The binder covers a varied surface on a carboxylesterase from Aerococcus: a helix bearing arginines and a methionine, neighbouring loops with polar and hydrophobic side chains, and a second helical stretch.

Target sequence: MQKQESFYFTGDNEVAVLLFHAYTGTTADVRMTGRALNREGYTVYCHNLTGHGTGRVEDILAADPSDWIEDARQALAFIKSQGYDKLAVFGLSLGGSIATKLFIEEESQFIAAGSFCTPIMTTNIEETNVGKAFMAMARNVKEKEGFSGEVLEAELKDIEADLSLSLEKINRFNNSMHSQLGTITKPYFIAEAGQDELVGDNSGRLLKEAMPNAQVTLAHFEDSGHVITVGKAHQAFEQALIEFLNQVV

The starting design, a 65-residue minibinder: MGYYMNRKEFLKMLAIMFKMIQNAKSDQERQDVIQVAKEYAIKNIYMEELEKFLKEVEKEFPQLF

Backbone model:
């Protein structure tokens, strides 16, 4: 398997933060988030999820949630090997689902967790715009690879079938956490975007309602799109996340 | 990116990133923003728009090039 790209920003306090990026994304999704946290003294680590960052759509489709949760376990092992025992974990979209699953599995390792624009409580991600966005990206990538005409359309049909299977696996992964969300009692940060064209404007509200025992901070950014970390609300989003963490530590 | 970004959305993101570069506290932060812009341009195949953006950044921050 190809070695995954990463960033590792060392800070001067005792807390380390794991970040996970969105489906079809890379560490770039959260690089500026990582820098904002690092300026506050936090150590931050993120690496590409399996299948991501290779430039090939098929590599993403060949991976699944079991690969991505294993990536998360490896990130945890890495940061612990660096000597950190006060940890937090967050992620954008799919990365938020992965962060939350790791948090549930390894609750004693973390002082806090959170998710940004994450559709854990969306019962059918295929009813969202995620599939359309993926297929638009896939067409562009395959055209860049030199595909055109009937060959291109045949490739995209196969890709769409594989995508349908992948989205089913992501749905099952998100749904597998539903019965465990009530066990979260620690601080949990939720960000949601009012103009979220992929998962809707209420993903965070739905998640908060499913976490009755957690110490939830819900931040809503009315003018943001799905990728809250790089959009026009990024500064307000970064400030809200920093304030949350500073209060926990 | 977790989705395809149309040209209008990409140009809006670049305008925001230009402000980030102007307001950044260090050249390392400016380079981080440039790296993110490059990754999103390559993924969405907006290389012409990226080139124009980088020329504008170079005018204010030639040391990054």

Every structure and every effect on binding described here comes from computation rather than measurement. Each candidate makes one edit to the working design, the best so far, and is compared with it.

## Ile16Val

Q: Ile16, in the binder's first helix, rests against the target's Gly231 and Lys232. What does Ile16Val do?

A: Computed binding holds about level. Valine reaches the same loop residues, so the extra methyl group seems dispensable. The working design keeps isoleucine.

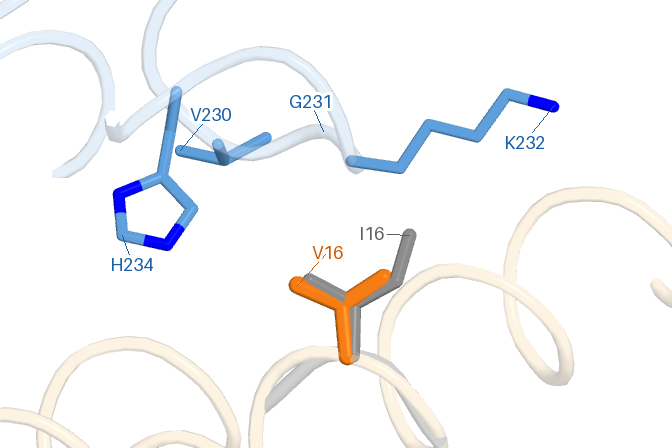
Ile16Val, with the old side chain gray, the new one orange, and target Val230, Gly231, Lys232 and His234 blue. The close-ups each come from a single predicted structure, whose polar contacts are dashed; the discussion ignores those that don't recur across predictions.

## Asp32Thr

Q: Asp32, in the binder's second helix, forms salt bridges with target Arg31 and Arg35. How does Asp32Thr fare?

A: It comes out behind in the prediction. Threonine touches both arginines and target Met32 but has no charge to pair with them. A new bridge from binder Glu39 to target Arg31 apparently cannot compensate.

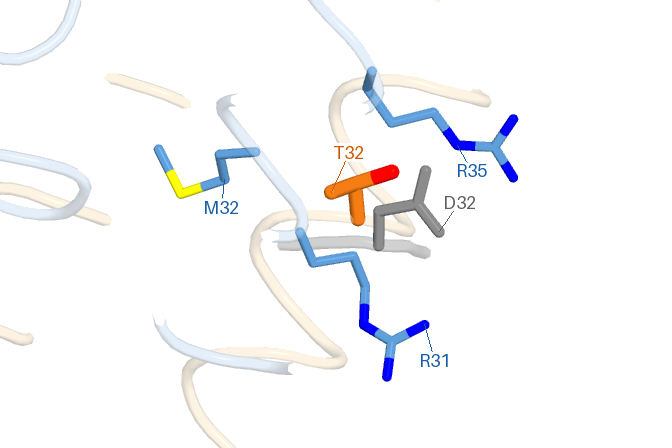
Asp32Thr beside target Arg31, Met32 and Arg35.

## Asp32Asn

Q: Asp32Asn replaces that arginine-bridging carboxylate with an amide of similar size. What follows?

A: Computed binding goes down sharply. No reliable bound arrangement emerges, so there are no new contacts to read. With shape nearly preserved, the lost charge is the likely cause.

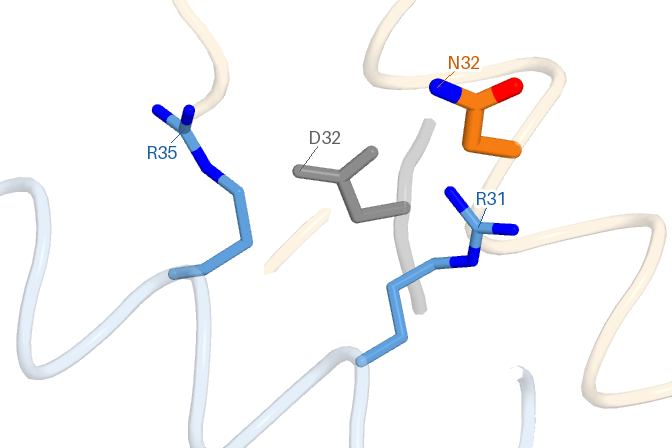
Asp32Asn beside target Arg31 and Arg35.

## Tyr3Gly

Q: Tyr3, in the binder's opening loop, lies against target Glu197 and Leu198. What happens when Tyr3Gly removes its side chain?

A: The prediction is roughly a tie, and tyrosine stays. Glycine only grazes target Asp29 and Val227, which suggests that the ring adds little net benefit.

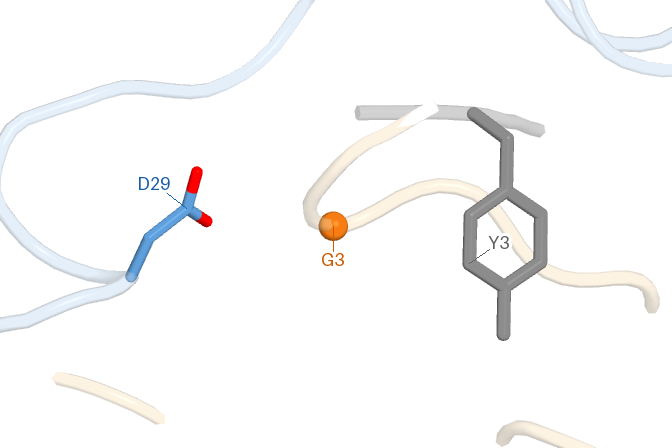
Tyr3Gly near target Asp29, with the old binder overlaid on the new pose.

## Asp32Tyr

Q: What if Asp32Tyr puts an aromatic ring where the binder pairs with target Arg31 and Arg35?

A: The edit is predicted to destabilize the complex greatly, and the binder cannot be placed with confidence. Tyrosine removes the charge, and its bulk may add to the cost.

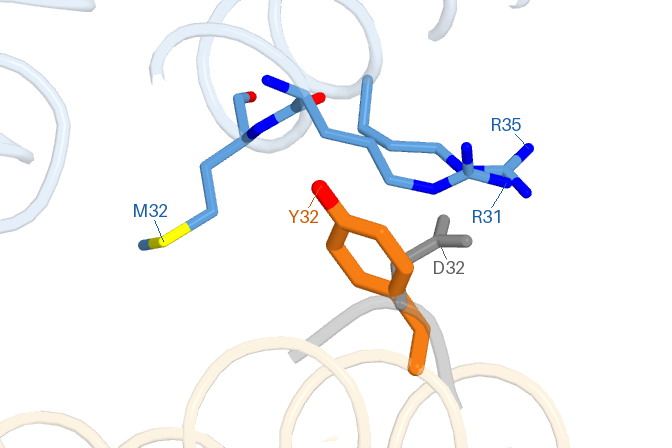
Asp32Tyr with target Arg31, Met32 and Arg35.

## Glu29Asn

Q: Glu29, in the binder's second helix, makes a salt bridge with target Arg39. How does Glu29Asn compare?

A: This candidate comes out far behind in the prediction, with its position on the target uncertain. Shorter and neutral, asparagine cannot form the bridge, which probably helps anchor the helix.

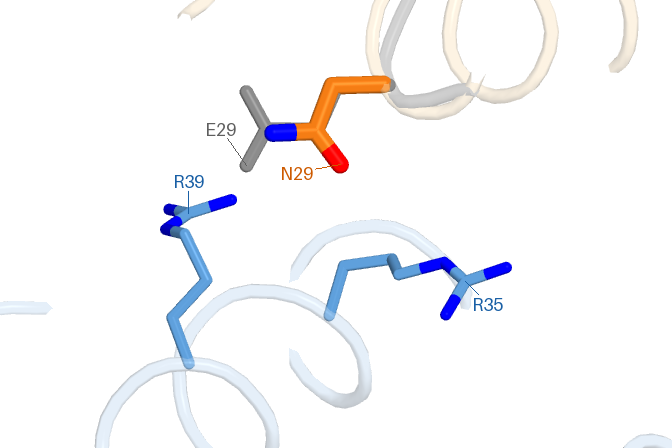
Glu29Asn laid onto the earlier design's pose, with target Arg35 and Arg39.

## Met1His

Q: Met1, at the binder's tip, brushes target Tyr23, Thr24 and Val227. What comes of Met1His?

A: Computed binding goes down. Histidine skims those residues plus target Ala133, Leu198 and His226. Such faint contacts do not explain the loss.

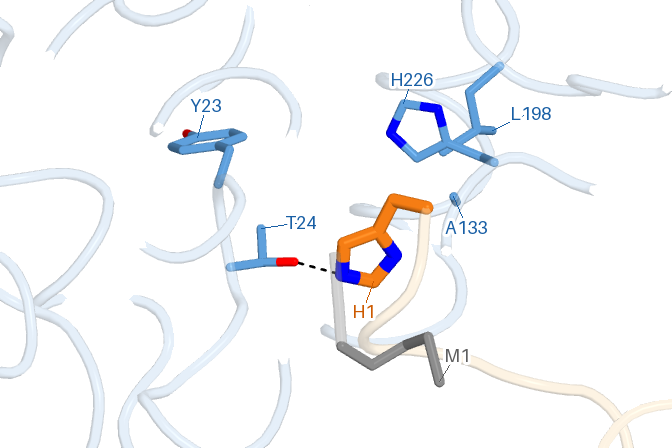
Met1His, with the old binder overlaid on the new pose, among target Tyr23, Thr24, Ala133, Leu198 and His226.

## Asp32Glu

Q: Asp32Glu lengthens by one carbon the binder acid that bridges target Arg31 and Arg35. What is the effect?

A: It is predicted to destabilize the complex. Glutamate pairs with Arg35 but loses Arg31. Charge alone seems insufficient: aspartate's length probably positions the carboxylate to serve both.

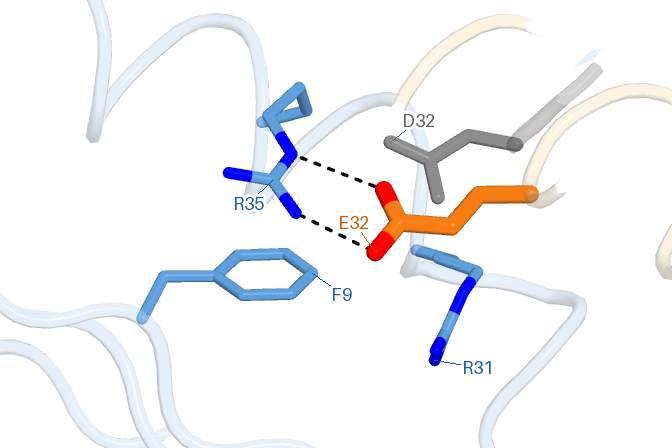
Asp32Glu with target Phe9, Arg31 and Arg35.

## Tyr3Ile

Q: Tyr3Ile exchanges the binder's ring, lying against target Glu197 and Leu198, for a branched hydrocarbon. How does it do?

A: It comes out ahead in the prediction and becomes the working design. Isoleucine keeps Leu198 and trades Glu197 for target His226 and Val227. It may fit this partly hydrophobic patch better than tyrosine while supplying packing that glycine cannot.

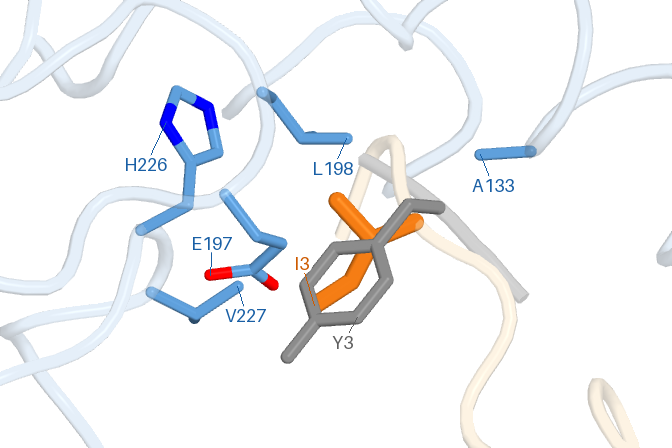
Tyr3Ile among target Ala133, Glu197, Leu198, His226 and Val227.

## Met20Ala

Q: Met20, in the binder's first helix, sits against target Met32 and His234. What does Met20Ala bring?

A: Computed binding goes up greatly, and the edit is carried forward. Alanine hardly reaches either residue, but binder Met17 now meets target Met32 and Val230, while binder Glu29 loses some packing with target Arg39. Removing bulk plausibly lets the helix seat better.

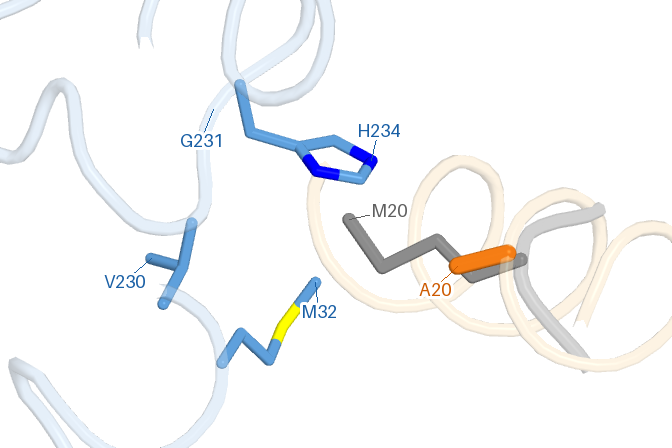
Met20Ala with target Met32, Val230, Gly231 and His234.

## Gln28Ile

Q: Gln28, in the binder's second helix, leans on target Arg35. Does Gln28Ile make a difference?

A: Predicted stability is essentially unchanged, so glutamine remains. Isoleucine makes only glancing contact with Arg35, suggesting that this packing matters little.

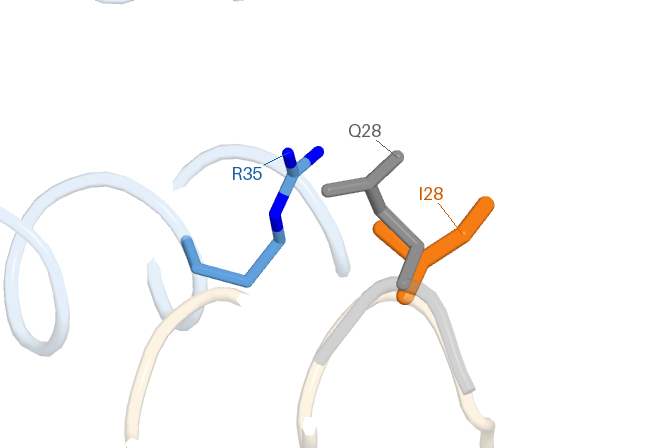
Gln28Ile beside target Arg35.

## Glu29Trp

Q: Binder Glu29 now touches target Arg35 as well as bridging to Arg39. Where does Glu29Trp land?

A: Far behind in the prediction. Tryptophan lies against both arginines, but the salt bridge disappears, and binder Met17 loses target Met32. As with asparagine, the missing charge is the likely problem.

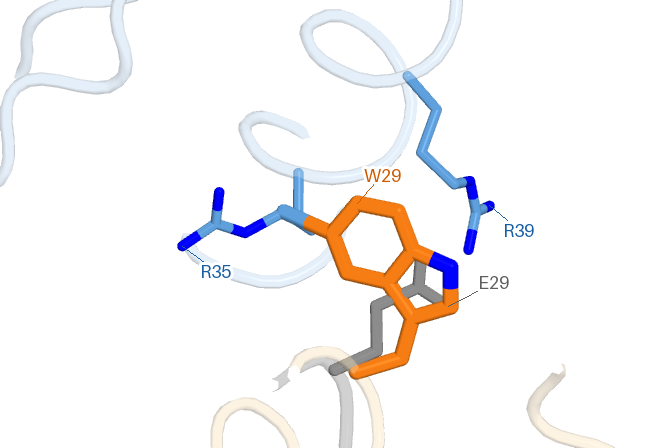
Glu29Trp with target Arg35 and Arg39.

## Met13Phe

Q: Met13, in the binder's first helix, contacts target Val230. What results from Met13Phe?

A: The edit is predicted to stabilize the complex and joins the working design. Phenylalanine keeps Val230, while binder Ile3 gains target Val130, Ala133 and Met137, and binder Tyr4 gives up Ala133. The stiffer ring may act indirectly, by adjusting how the opening loop sits.

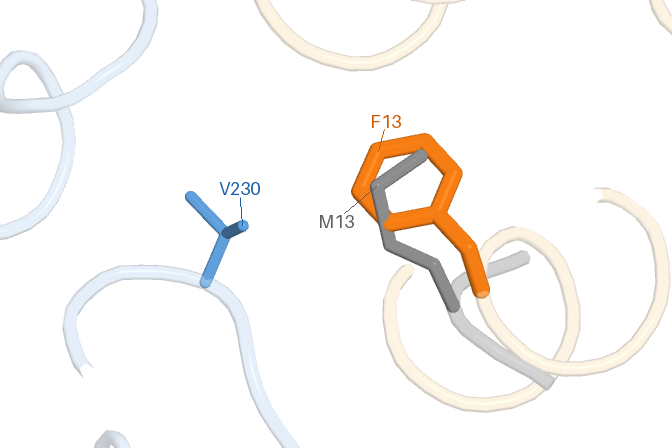
Met13Phe beside target Val230.

## Ala20Phe

Q: Binder Ala20 scarcely meets target Met32 and His234. What happens with Ala20Phe?

A: Computed binding goes down steeply. The ring reaches both, and binder Val36 gains target Val230, but binder Ile3, Ile16 and Met17 lose target Met137, Gly231 and Met32, respectively. Like methionine here, phenylalanine probably acts as a wedge.

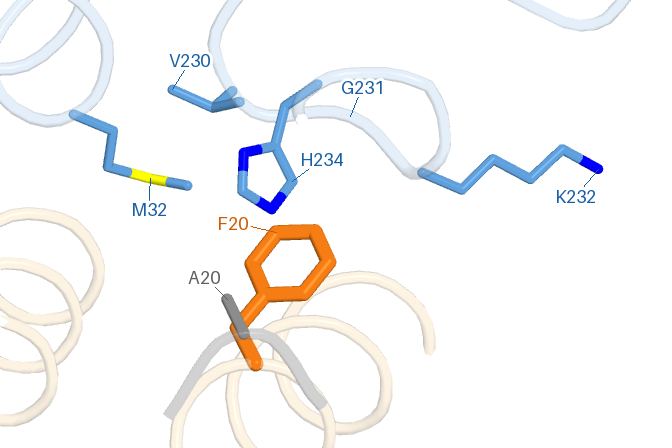
Ala20Phe among target Met32, Val230, Gly231, Lys232 and His234.

## Ile45Gly

Q: Ile45, in the loop after the binder's second helix, rests on target Asn140 and Lys144. How does Ile45Gly compare?

A: The two come out about even in the prediction, and isoleucine is retained. Glycine all but loses both contacts, so they appear to contribute little.

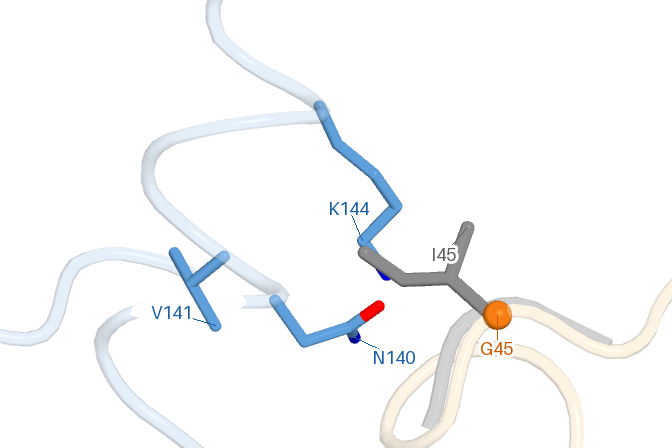
Ile45Gly with target Asn140, Val141 and Lys144.

## Ile16Phe

Q: Ile16Phe enlarges the binder side chain facing target Gly231 and Lys232. What is the outcome?

A: The candidate falls behind in the prediction. Phenylalanine touches the same residues, so the contacts offer no explanation, though a ring may fit this loop less comfortably than isoleucine or valine.

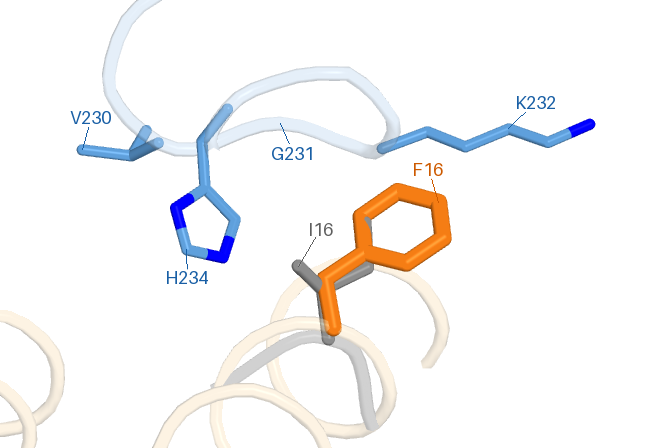
Ile16Phe with target Val230, Gly231, Lys232 and His234.

## Ile45Gln

Q: Ile45Gln places a polar side chain where the binder meets target Asn140 and Lys144. What does that do?

A: Computed binding stays about the same, and the edit is not kept. Glutamine holds both contacts and adds a hydrogen bond to the Asn140 backbone, which may merely replace one made with water.

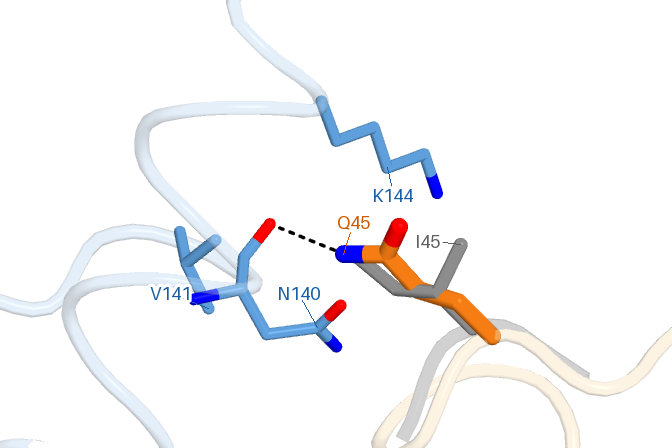
Ile45Gln beside target Asn140, Val141 and Lys144.

## What the target wants

The best design carries Tyr3Ile, Met13Phe and Met20Ala. It comes out far ahead of the start in the prediction, with a confidently modelled interface.

Its sequence: MGIYMNRKEFLKFLAIMFKAIQNAKSDQERQDVIQVAKEYAIKNIYMEELEKFLKEVEKEFPQLF

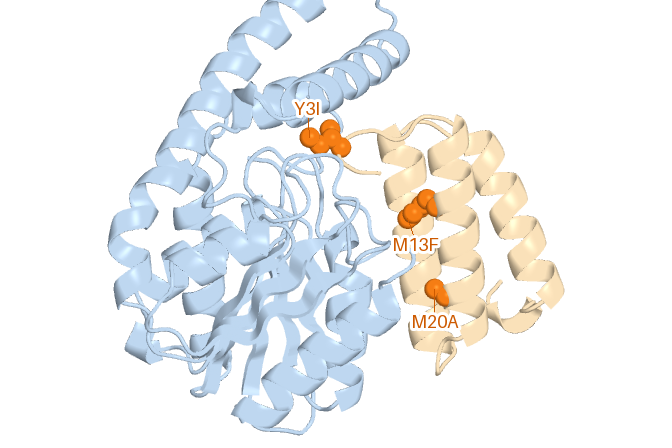
The final complex, with the target pale blue, the binder pale orange and side chains that differ from the start as orange spheres.

The predictions favor acids facing the target's arginine-rich helix: binder Asp32 for Arg31 and Arg35, and binder Glu29 for Arg39. Every neutral replacement tried is predicted to weaken binding, as is the longer acid at position 32. Farther along, binder Glu39, Tyr40 and Lys43 form modelled hydrogen bonds with target Thr26, Asp29 and Thr24, respectively, though no candidate tests them.

For hydrophobic contacts, the predictions favor matching size to site: isoleucine at binder position 3, phenylalanine at 13, isoleucine or valine at 16, and alanine at 20, which appears to let binder Met17 reach the target. Binder positions 28 and 45 tolerate the edits tried. The predictions argue against histidine at position 1, phenylalanine at 16 and, above all, bulk at 20 or the loss of either acid.